A helical minibinder against dTDP-4-dehydrorhamnose 3,5-epimerase

The target was dTDP-4-dehydrorhamnose 3,5-epimerase, a bacterial enzyme of rhamnose biosynthesis. Its site comprised a strand surface bearing Glu80, Tyr82 and the stretch from Trp98 to Asn104, bordered by loops carrying Arg58, Lys106, Leu124, Tyr157 and Arg161.

Target sequence: MTISESEKIRDLRVITPGVFHDFRGEYICTFDIRSHRFSAHDGTPVEFVEDDVSVSRRHVLRGLHGDDKTWKLIQCLLGEIYFVVVDMRKDSPTYLNWEAFAVNEKNRVQVLVPAGCANGHLCLSERCIFSYKQSQLYSGAENQFTVRWDDPKLGIYWPVRTPILSRRDAEAPFLP

Starting binder, 78 residues: SMEEKEEILEEAREEAEELRGIVEEYRDIVDANPDDDSDEMREARKTLAALEQALSDILDFIQNTMNELIAEGQALKQ

The two are predicted to dock like this:
């Protein structure tokens, strides 16, 4: 298992778990409290309390969503996604930076998303299974912020120009 | 161009999906006949291995090309 820190978004980490292969297929430890021990740059420990899964079809984009308290550890269990993180922390040296990742069952990459960042994913395969752990229990949409996926101030590259979005995501306000 | 890479990727994904279906068909035949040593089954096992390698190559191409697009897209922000 390897862990690297992002140079574009403070506290964001990329994790590549070990994959065991044999004639039956693959075995992957996706979370272990001994190996997946994370702290913020200030030493505050990250603890996960909820796991969620979404299933999406080709070209569905979910996001961009975040809140000030929730860290997420994301992965793609089936298929291929284009995953984006935006630093929305106004006091961060990387404020408004964005970073994108190819996340899929071939590379098994996991991304640790800091609290205060927004994230979203675009399904590039026929279907995808997006899985994540989060450090807070879900408390409703009113406790999240939504960042417009195509906001020109962010300049996020998307490999699909007309993704399928919920009304909420499609109508999210632009940055002031 | 990035548009050419995006188009090539969509074609590669379609090809990978078709190939995956063919691999599954051959896998089903091979798995149903584990003790069959006929020339026909020996050829089917060789064909399955070749198809699996071809699928792996397409998936590697998709991954590498996506990494190029990500790098190019990040550079446009600059």
């Amino acid at each position: 298992m390897t862990i690297s820190e992002s140079e574009k978004i403070r506290d964001l980490r990329v994790i590549t778990p070990g994959v065991f292969h044999d004639f039956r297929g693959e075995y992957i430890c996706t979370f272990d409290i001994r190996s997946h021990r994370f702290s913020a740059h200030d030493g505050t420990p990250v603890e996960f309390v909820e796991d969620d899964v979404s299933v999406s079809r080709r070209h569905v984009l979910r996001g961009l969503h975040g809140d000030d308290k929730t860290w997420k550890l994301i992965q793609c269990l089936l298929g291929e996604i284009y995953f984006v993180v935006v630093d929305m922390r106004k006091d961060s040296p990387t404020y408004l930076n964005w970073e994108a990742f190819a996340v899929n069952e071939k590379n098994r990459v996991q991304v640790l998303v800091p609290a205060g960042c927004a994230n979203g994913h675009l399904c590039l395969s026929e279907r995808c299974i997006f899985s994540y752990k989060q450090s807070q229990l879900y408390s409703g949409a009113e406790n999240q912020f939504t960042v417009r996926w195509d906001d020109p101030k962010l300049g996020i590259y998307w490999p699909v120009r007309t993704p399928i979005l919920s009304r909420r995501d499609a109508e999210a306000p632009f940055l002031p | 161009s990035m548009e050419e890479k995006e188009e090539i990727l969509e074609e590669a994904r379609e090809e990978a999906e078709e190939l995956r279906g063919i691999v599954e068909e051959y896998r089903d035949i091979v798995d149903a006949n584990p003790d069959d040593d006929s020339d026909e089954m020996r050829e089917a096992r060789k064909t399955l291995a070749a198809l699996e390698q071809a699928l792996s190559d397409i998936l590697d191409f998709i991954q590498n090309t996506m990494n190029e697009l990500i790098a190019e897209g990040q550079a446009l922000k600059q």

All structures were computed, and the effect of each sequence change was inferred from the predicted interface rather than measured. The binder presented two helices to the enzyme, with Glu6, Glu10 and Arg13 on the first and Asp60, Met66, Ile70 and Gln74 on the second. Each mutant was built from and compared with the best design so far, called the template.

Asp60→Glu + Leu69→Val + Ile70→Thr yielded a looser predicted binder. Glu60 kept the charge of aspartate but lost its salt bridge to the target's Lys106. Val69 still lay against the target's Tyr157, while the smaller, more polar Thr70 retained the target's Tyr82, Ala100 and Phe101 but not Ala102. Either the broken ion pair or the reduced hydrophobic surface could have been responsible.

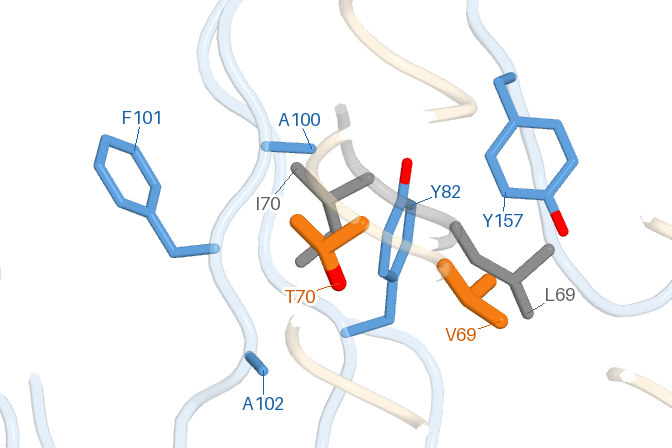
Ile70→Thr and Leu69→Val near the target's Tyr82, Ala100, Phe101, Ala102 and Tyr157, with old side chains gray, new ones orange and target residues blue. Dashes in these pictures mark polar contacts in a single prediction; some don't hold up in repeat predictions, and the text doesn't count them.

Introducing Glu6→Ala + Glu10→Asp + Ser56→Thr brought no real shift in predicted binding. The mutant gave up salt bridges to the target's Arg161 and Arg58 and hydrogen bonds to its Tyr157, His59, Lys106, Asn104 and Asn107. However, the binder's Glu3 and Glu17 took over the two arginines, suggesting that neighboring carboxylates could substitute for one another along this edge.

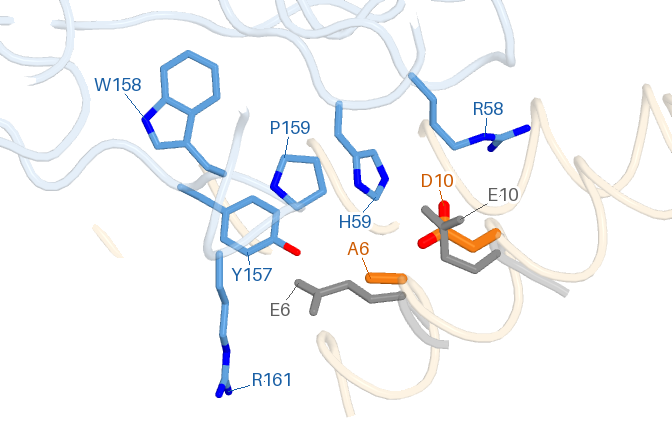
Glu6→Ala and Glu10→Asp near the target's Arg58, His59, Tyr157 and Arg161.

Asp60→Asn + Ile70→Val + Gly73→Lys made for a far worse predicted binder, which could not be placed reliably on the enzyme. The replacements removed the charge facing the target's Lys106, trimmed the hydrophobic side chain over its Tyr82, and put a long chain where glycine had skirted its Trp98 and Tyr157. Crowding at position 73 was plausible but unproven.

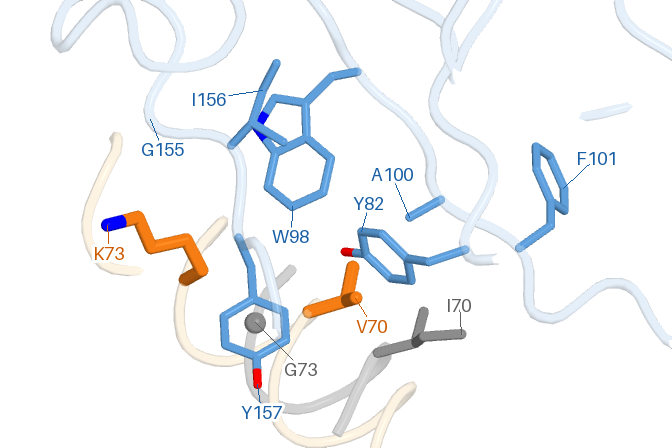
Ile70→Val and Gly73→Lys near the target's Tyr82, Trp98, Ala100, Phe101 and Tyr157.

With Arg13→Lys + Ser56→Glu + Gly73→Leu, predicted binding worsened sharply, and no dependable complex emerged. In the template, Arg13 had paired with the target's Glu80 and rested against its Leu124, and Ser56 had hydrogen-bonded to its Lys106. Lysine preserved the charge of arginine but lacked its reach and flat guanidinium group, while leucine again added bulk in place of glycine.

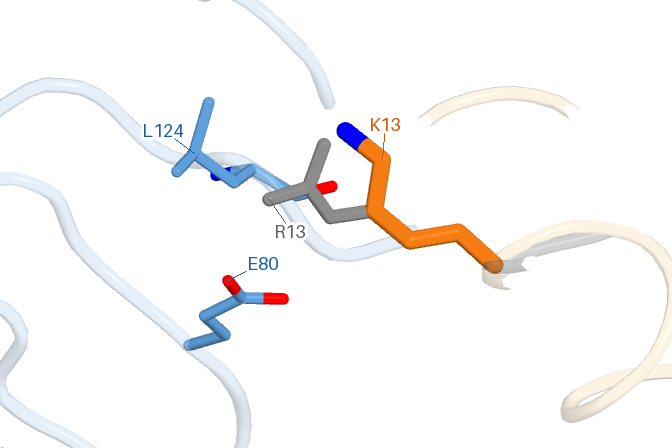
Arg13→Lys, laid onto the template's pose, beside the target's Glu80 and Leu124.

Swapping in Met2→Ile + Gly21→Pro + Gln63→Thr left a stronger predicted binder, which became the template. Ile2 met the target's Tyr157 as methionine had, and Pro21 lay outside the interface. Thr63 kept the hydrogen bond to the target's Asn104 but relinquished Asn107. No new contact explained the gain, and no single replacement could be credited.

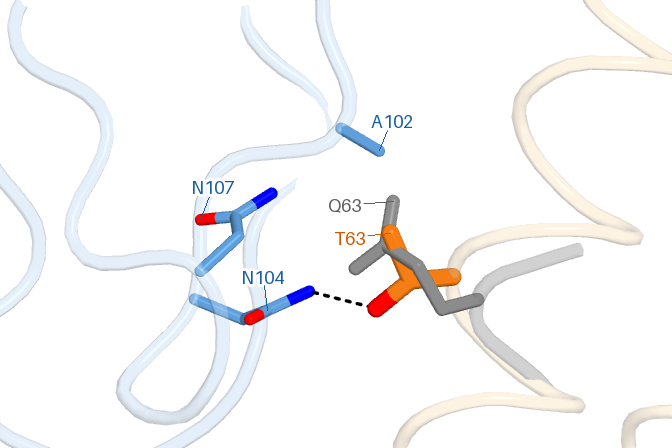
Gln63→Thr near the target's Ala102, Asn104 and Asn107.

Glu17→Lys + Ile62→Met + Ile70→Leu yielded a much looser predicted binder. Lys17 gained a salt bridge to the target's Glu126, and Met62 only grazed its Glu80, as isoleucine had. Leu70 lost the target's Phe101 and Ala102, and the binder's Met66 shifted from the target's Leu124 to Ala102. Since leucine and isoleucine differ only in branching, shape may have mattered here as well as hydrophobicity.

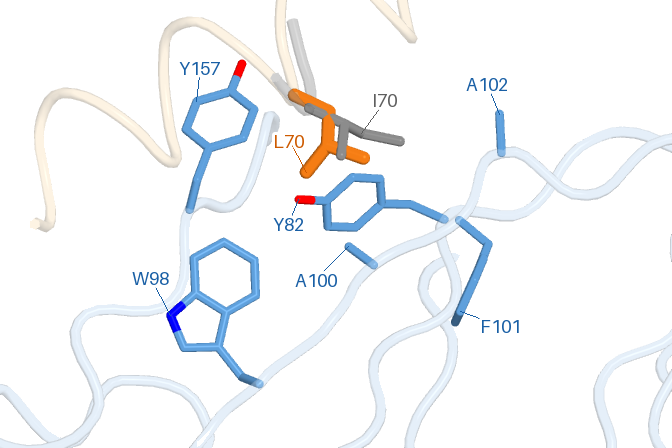
Ile70→Leu over the target's Tyr82, Ala100, Phe101 and Ala102.

Introducing Gln53→Glu + Leu59→Glu + Gln74→Met brought a decline in predicted binding. Position 53 remained clear of the enzyme, and Glu59 largely withdrew from the target's Lys106 despite their opposite charges. Met74 spread onto the target's Glu99 and Ala100 but could not reproduce glutamine's hydrogen bond to the Trp98 backbone. The links from the binder's Arg20 and Thr63 to the target's Glu105 and Asn104 also disappeared, so broader packing apparently failed to offset the polar losses.

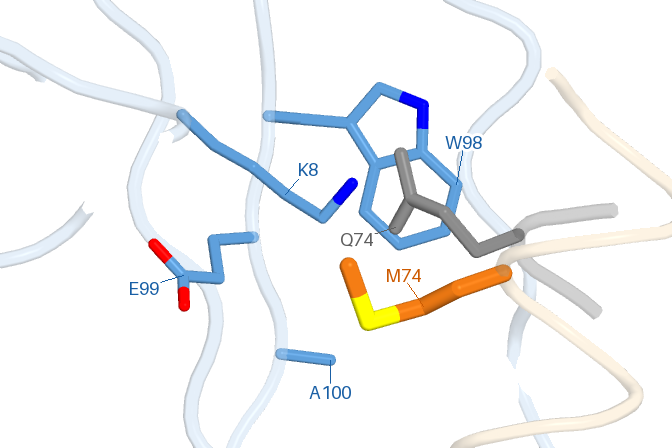
Gln74→Met near the target's Lys8, Trp98, Glu99 and Ala100.

Arg13→His + Leu59→Val + Ile70→Thr made for a far worse predicted binder, with no trustworthy binding geometry. Short, mostly neutral histidine was probably a poor partner for the target's Glu80. Valine and threonine also offered less hydrocarbon to the target's Lys106 and strand surface, respectively, so the damage may have been cumulative.

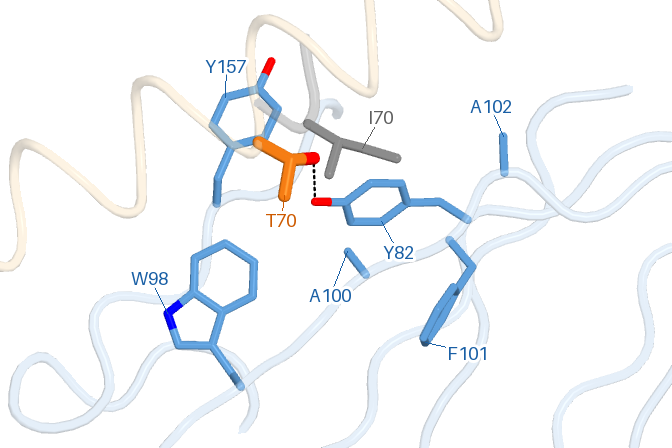
Ile70→Thr near the target's Tyr82, Ala100, Phe101 and Ala102.

With Arg13→Ala + Glu17→Gln + Ile62→Val, predicted binding worsened. Ala13 abandoned the salt bridge to the target's Glu80 and scarcely reached its Leu124. Gln17 and Val62 settled against the target's Glu126 and Glu80, respectively, but neither supplied a positive charge. The loss of that ion pair was a likely cause.

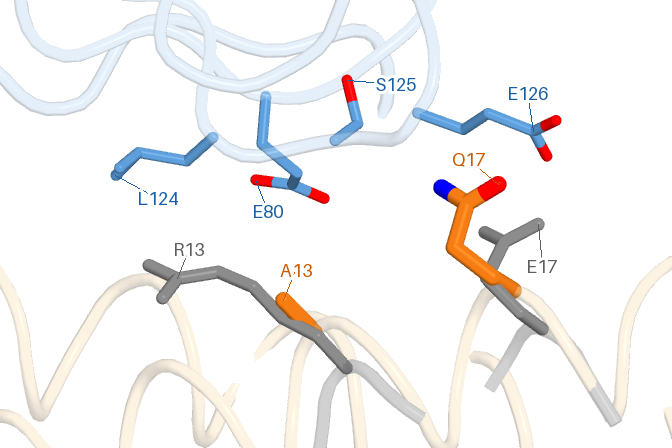
Arg13→Ala and Glu17→Gln near the target's Glu80, Leu124 and Glu126.

Swapping in Glu17→Ala + Ile62→Arg + Leu69→Ala left a predicted binder about as good as the template, which was retained. Ala17 lay clear of the enzyme, and Ala69 still reached the target's Tyr157. Arg62 formed a salt bridge with the target's Glu80, while the binder's Arg13 turned toward the target's Glu126 and Arg58. This exchange suggested that Glu80 could accept its arginine from either helix.

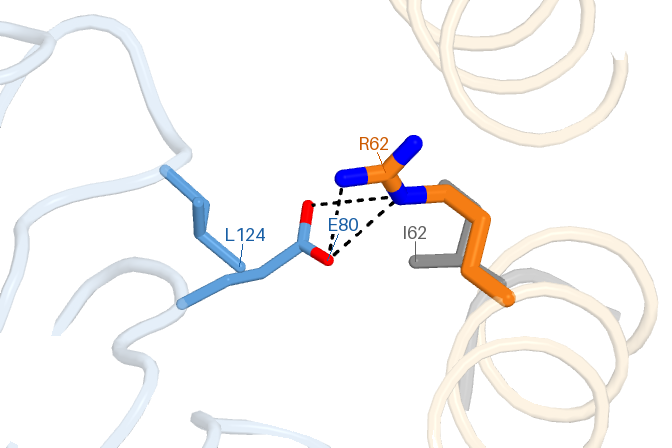
Ile62→Arg beside the target's Glu80 and Leu124.

Pro21→Ala + Asp28→Ala + Ala50→Lys yielded a predicted binder equivalent to the template and was not carried forward. None of these positions engaged the enzyme before or after. The tolerance of alanine argued that Pro21 was not essential to the earlier gain.

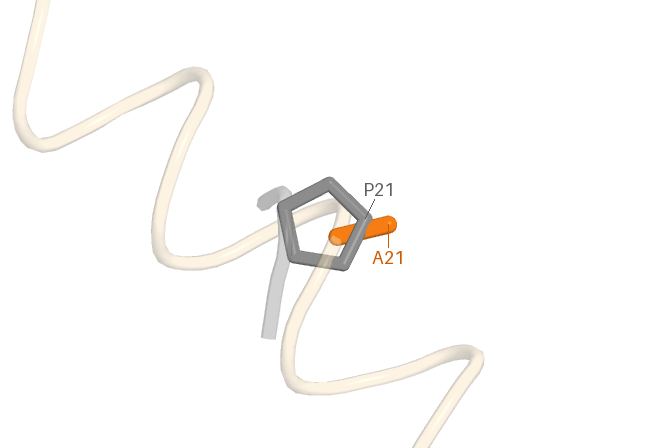
Pro21→Ala, with no target residue close enough to be drawn.

Introducing Leu59→Asn + Asp60→Trp + Thr63→Asn brought a decline in predicted binding. Asn59 only brushed the target's Lys106, Trp60 forfeited the salt bridge to it, and Asn63 lost the hydrogen bond to the target's Asn104. Tryptophan found no surface to compensate, so the second helix seemed to have loosened its hold on this polar loop.

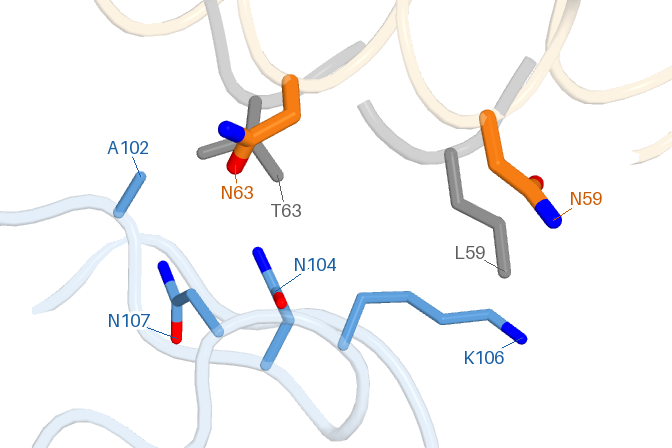
Thr63→Asn and Leu59→Asn near the target's Asn104, Lys106 and Asn107.

Arg13→Gln + Ser56→Thr + Asp60→Leu made for a far worse predicted binder. Gln13 still lay against the target's Glu80 and Leu124, and Thr56 hydrogen-bonded to its Lys106, but Leu60 made no lasting contact. Both Glu80 and Lys106 were left without their salt bridges, and neutral contacts appeared to be inadequate substitutes.

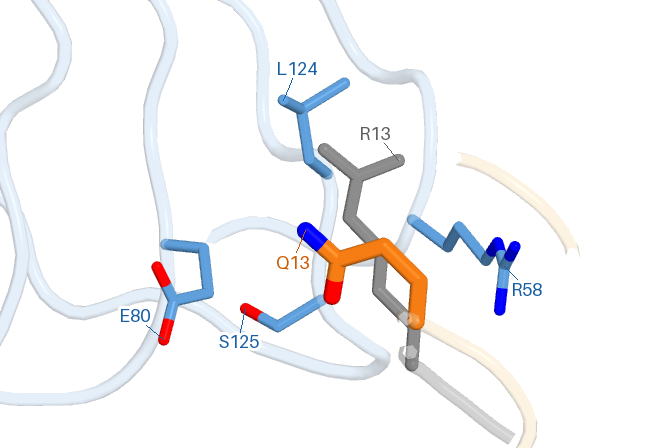
Arg13→Gln near the target's Arg58, Glu80 and Leu124.

With Arg20→Lys + Leu59→Glu + Gln74→Leu, predicted binding worsened. Lys20 did not maintain arginine's salt bridge to the target's Glu105, although Glu59 stayed against its Lys106. Leu74 preserved contact with the target's Lys8 and Trp98 but lacked the backbone hydrogen bond. Both hydrophobic replacements of Gln74 had been accompanied by Glu59, so their effects could not be separated.

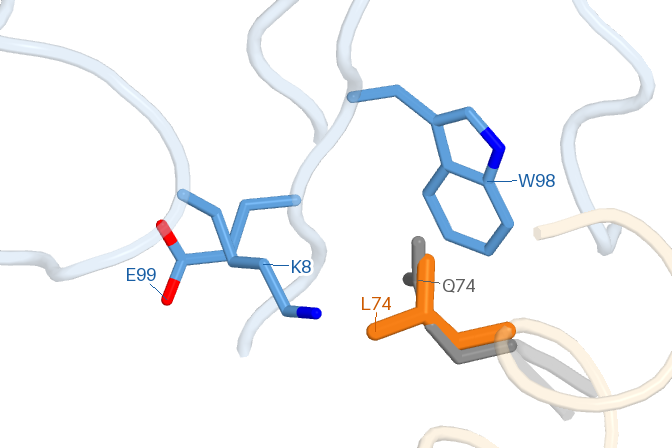
Gln74→Leu beside the target's Lys8, Trp98 and Glu99.

Swapping in Arg13→Lys + Asp60→Glu + Asn67→Tyr left a much weaker predicted binder whose position on the enzyme was uncertain. The charges facing the target's Glu80 and Lys106 were conserved, but their reach was altered. Tyrosine also placed a large ring where asparagine had skimmed the target's Ala102. Poor ion-pair geometry, crowding or both could have contributed.

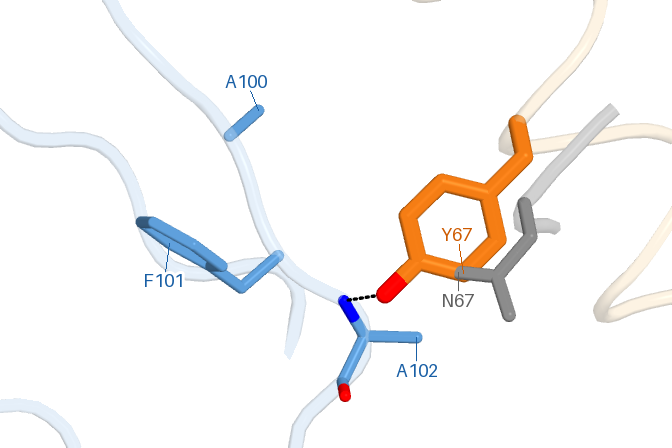
Asn67→Tyr near the target's Ala100, Phe101 and Ala102.

Leu9→Ala + Ile58→Thr + Leu59→Gln yielded a tighter predicted binder, which became the template. Positions 9 and 58 made no lasting contact with the enzyme, and Gln59 lay along the target's Lys106 as leucine had. The binder's Ile70 lost the target's Ala102, which suggested that this contact was dispensable. Glutamine's long, neutral, polar side chain may have suited the lysine, but the contacts did not account for the improvement.

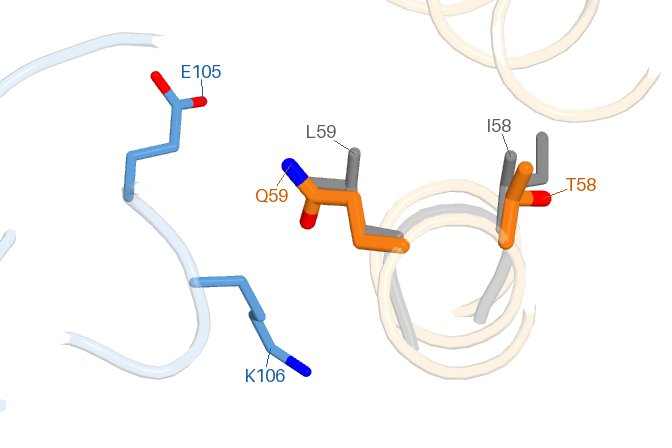
Leu59→Gln and Ile58→Thr near the target's Glu105 and Lys106.

Introducing Arg20→His + Ser56→Asn + Met66→Leu brought a decline in predicted binding. His20 lost the salt bridge to the target's Glu105, whereas Asn56 kept a hydrogen bond to its Lys106. Leu66 retained the target's Tyr82 and Pro159 but traded Leu124 for Ala102. As with lysine, a shorter side chain at position 20 seemed unable to span the gap, although the change in packing could also have mattered.

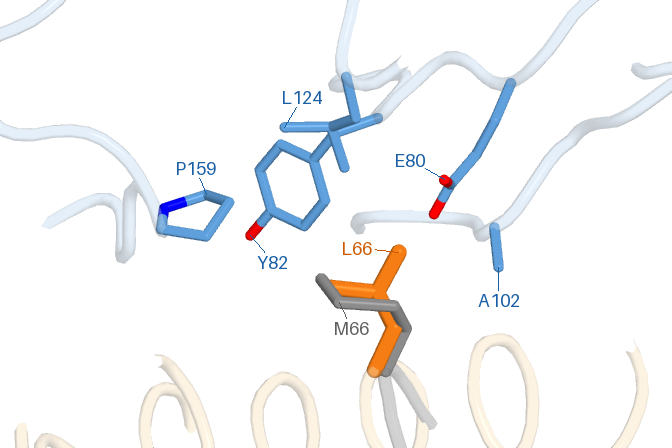
Met66→Leu among the target's Tyr82, Ala102, Leu124 and Pro159.

Lys5→Leu + Glu17→Arg + Leu55→Met made for an essentially unchanged predicted binder and was not adopted. Positions 5 and 55 stayed outside the interface. Arg17 formed a salt bridge with the target's Glu126 but also approached its Arg58, so attraction and repulsion may have cancelled.

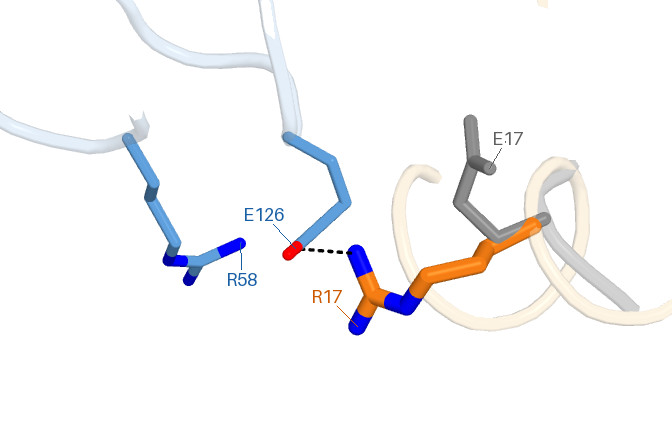
Glu17→Arg near the target's Arg58 and Glu126.

The best design overall carried Met2→Ile + Leu9→Ala + Gly21→Pro + Ile58→Thr + Leu59→Gln + Gln63→Thr. It was predicted to bind better than the starting design, through a confidently modelled interface.

Final binder: SIEEKEEIAEEAREEAEELRPIVEEYRDIVDANPDDDSDEMREARKTLAALEQALSDTQDFITNTMNELIAEGQALKQ

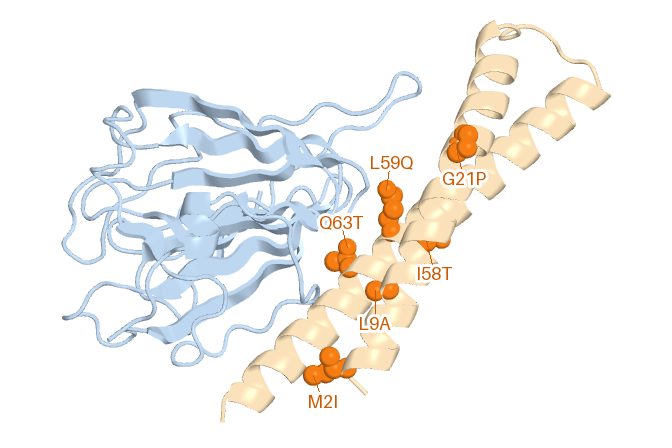
The final complex, with the target pale blue, the binder pale orange and side chains that differ from the start shown as orange spheres.

The predictions favored a hydrophobic center on the second helix, with Met66 against the target's Tyr82, Leu124 and Pro159, and Ile70 over its Tyr82, Ala100 and Phe101. Around this center they favored an arginine for the target's Glu80, supplied by position 13 or possibly 62, together with Asp60 for its Lys106 and Arg20 for its Glu105. Neutral polar side chains completed the preferred interface: the binder's Ser56 and Gln59 at the target's Lys106, Thr63 at its Asn104, and Gln74 at its Trp98 backbone. The edge near the target's Tyr157, Arg58 and Arg161 appeared more forgiving, accepting smaller side chains at binder positions 6, 10 and 69, with nearby glutamates taking over the arginines.

The predictions disfavored mutants that left Glu80 without an arginine, replaced the binder's Asp60 or Ile70 even conservatively, shortened Arg20, made position 74 hydrophobic, or added bulk at positions 67 and 73. Because every replacement was tested alongside others, these preferences were inferences from combinations, firmest where different mutants agreed.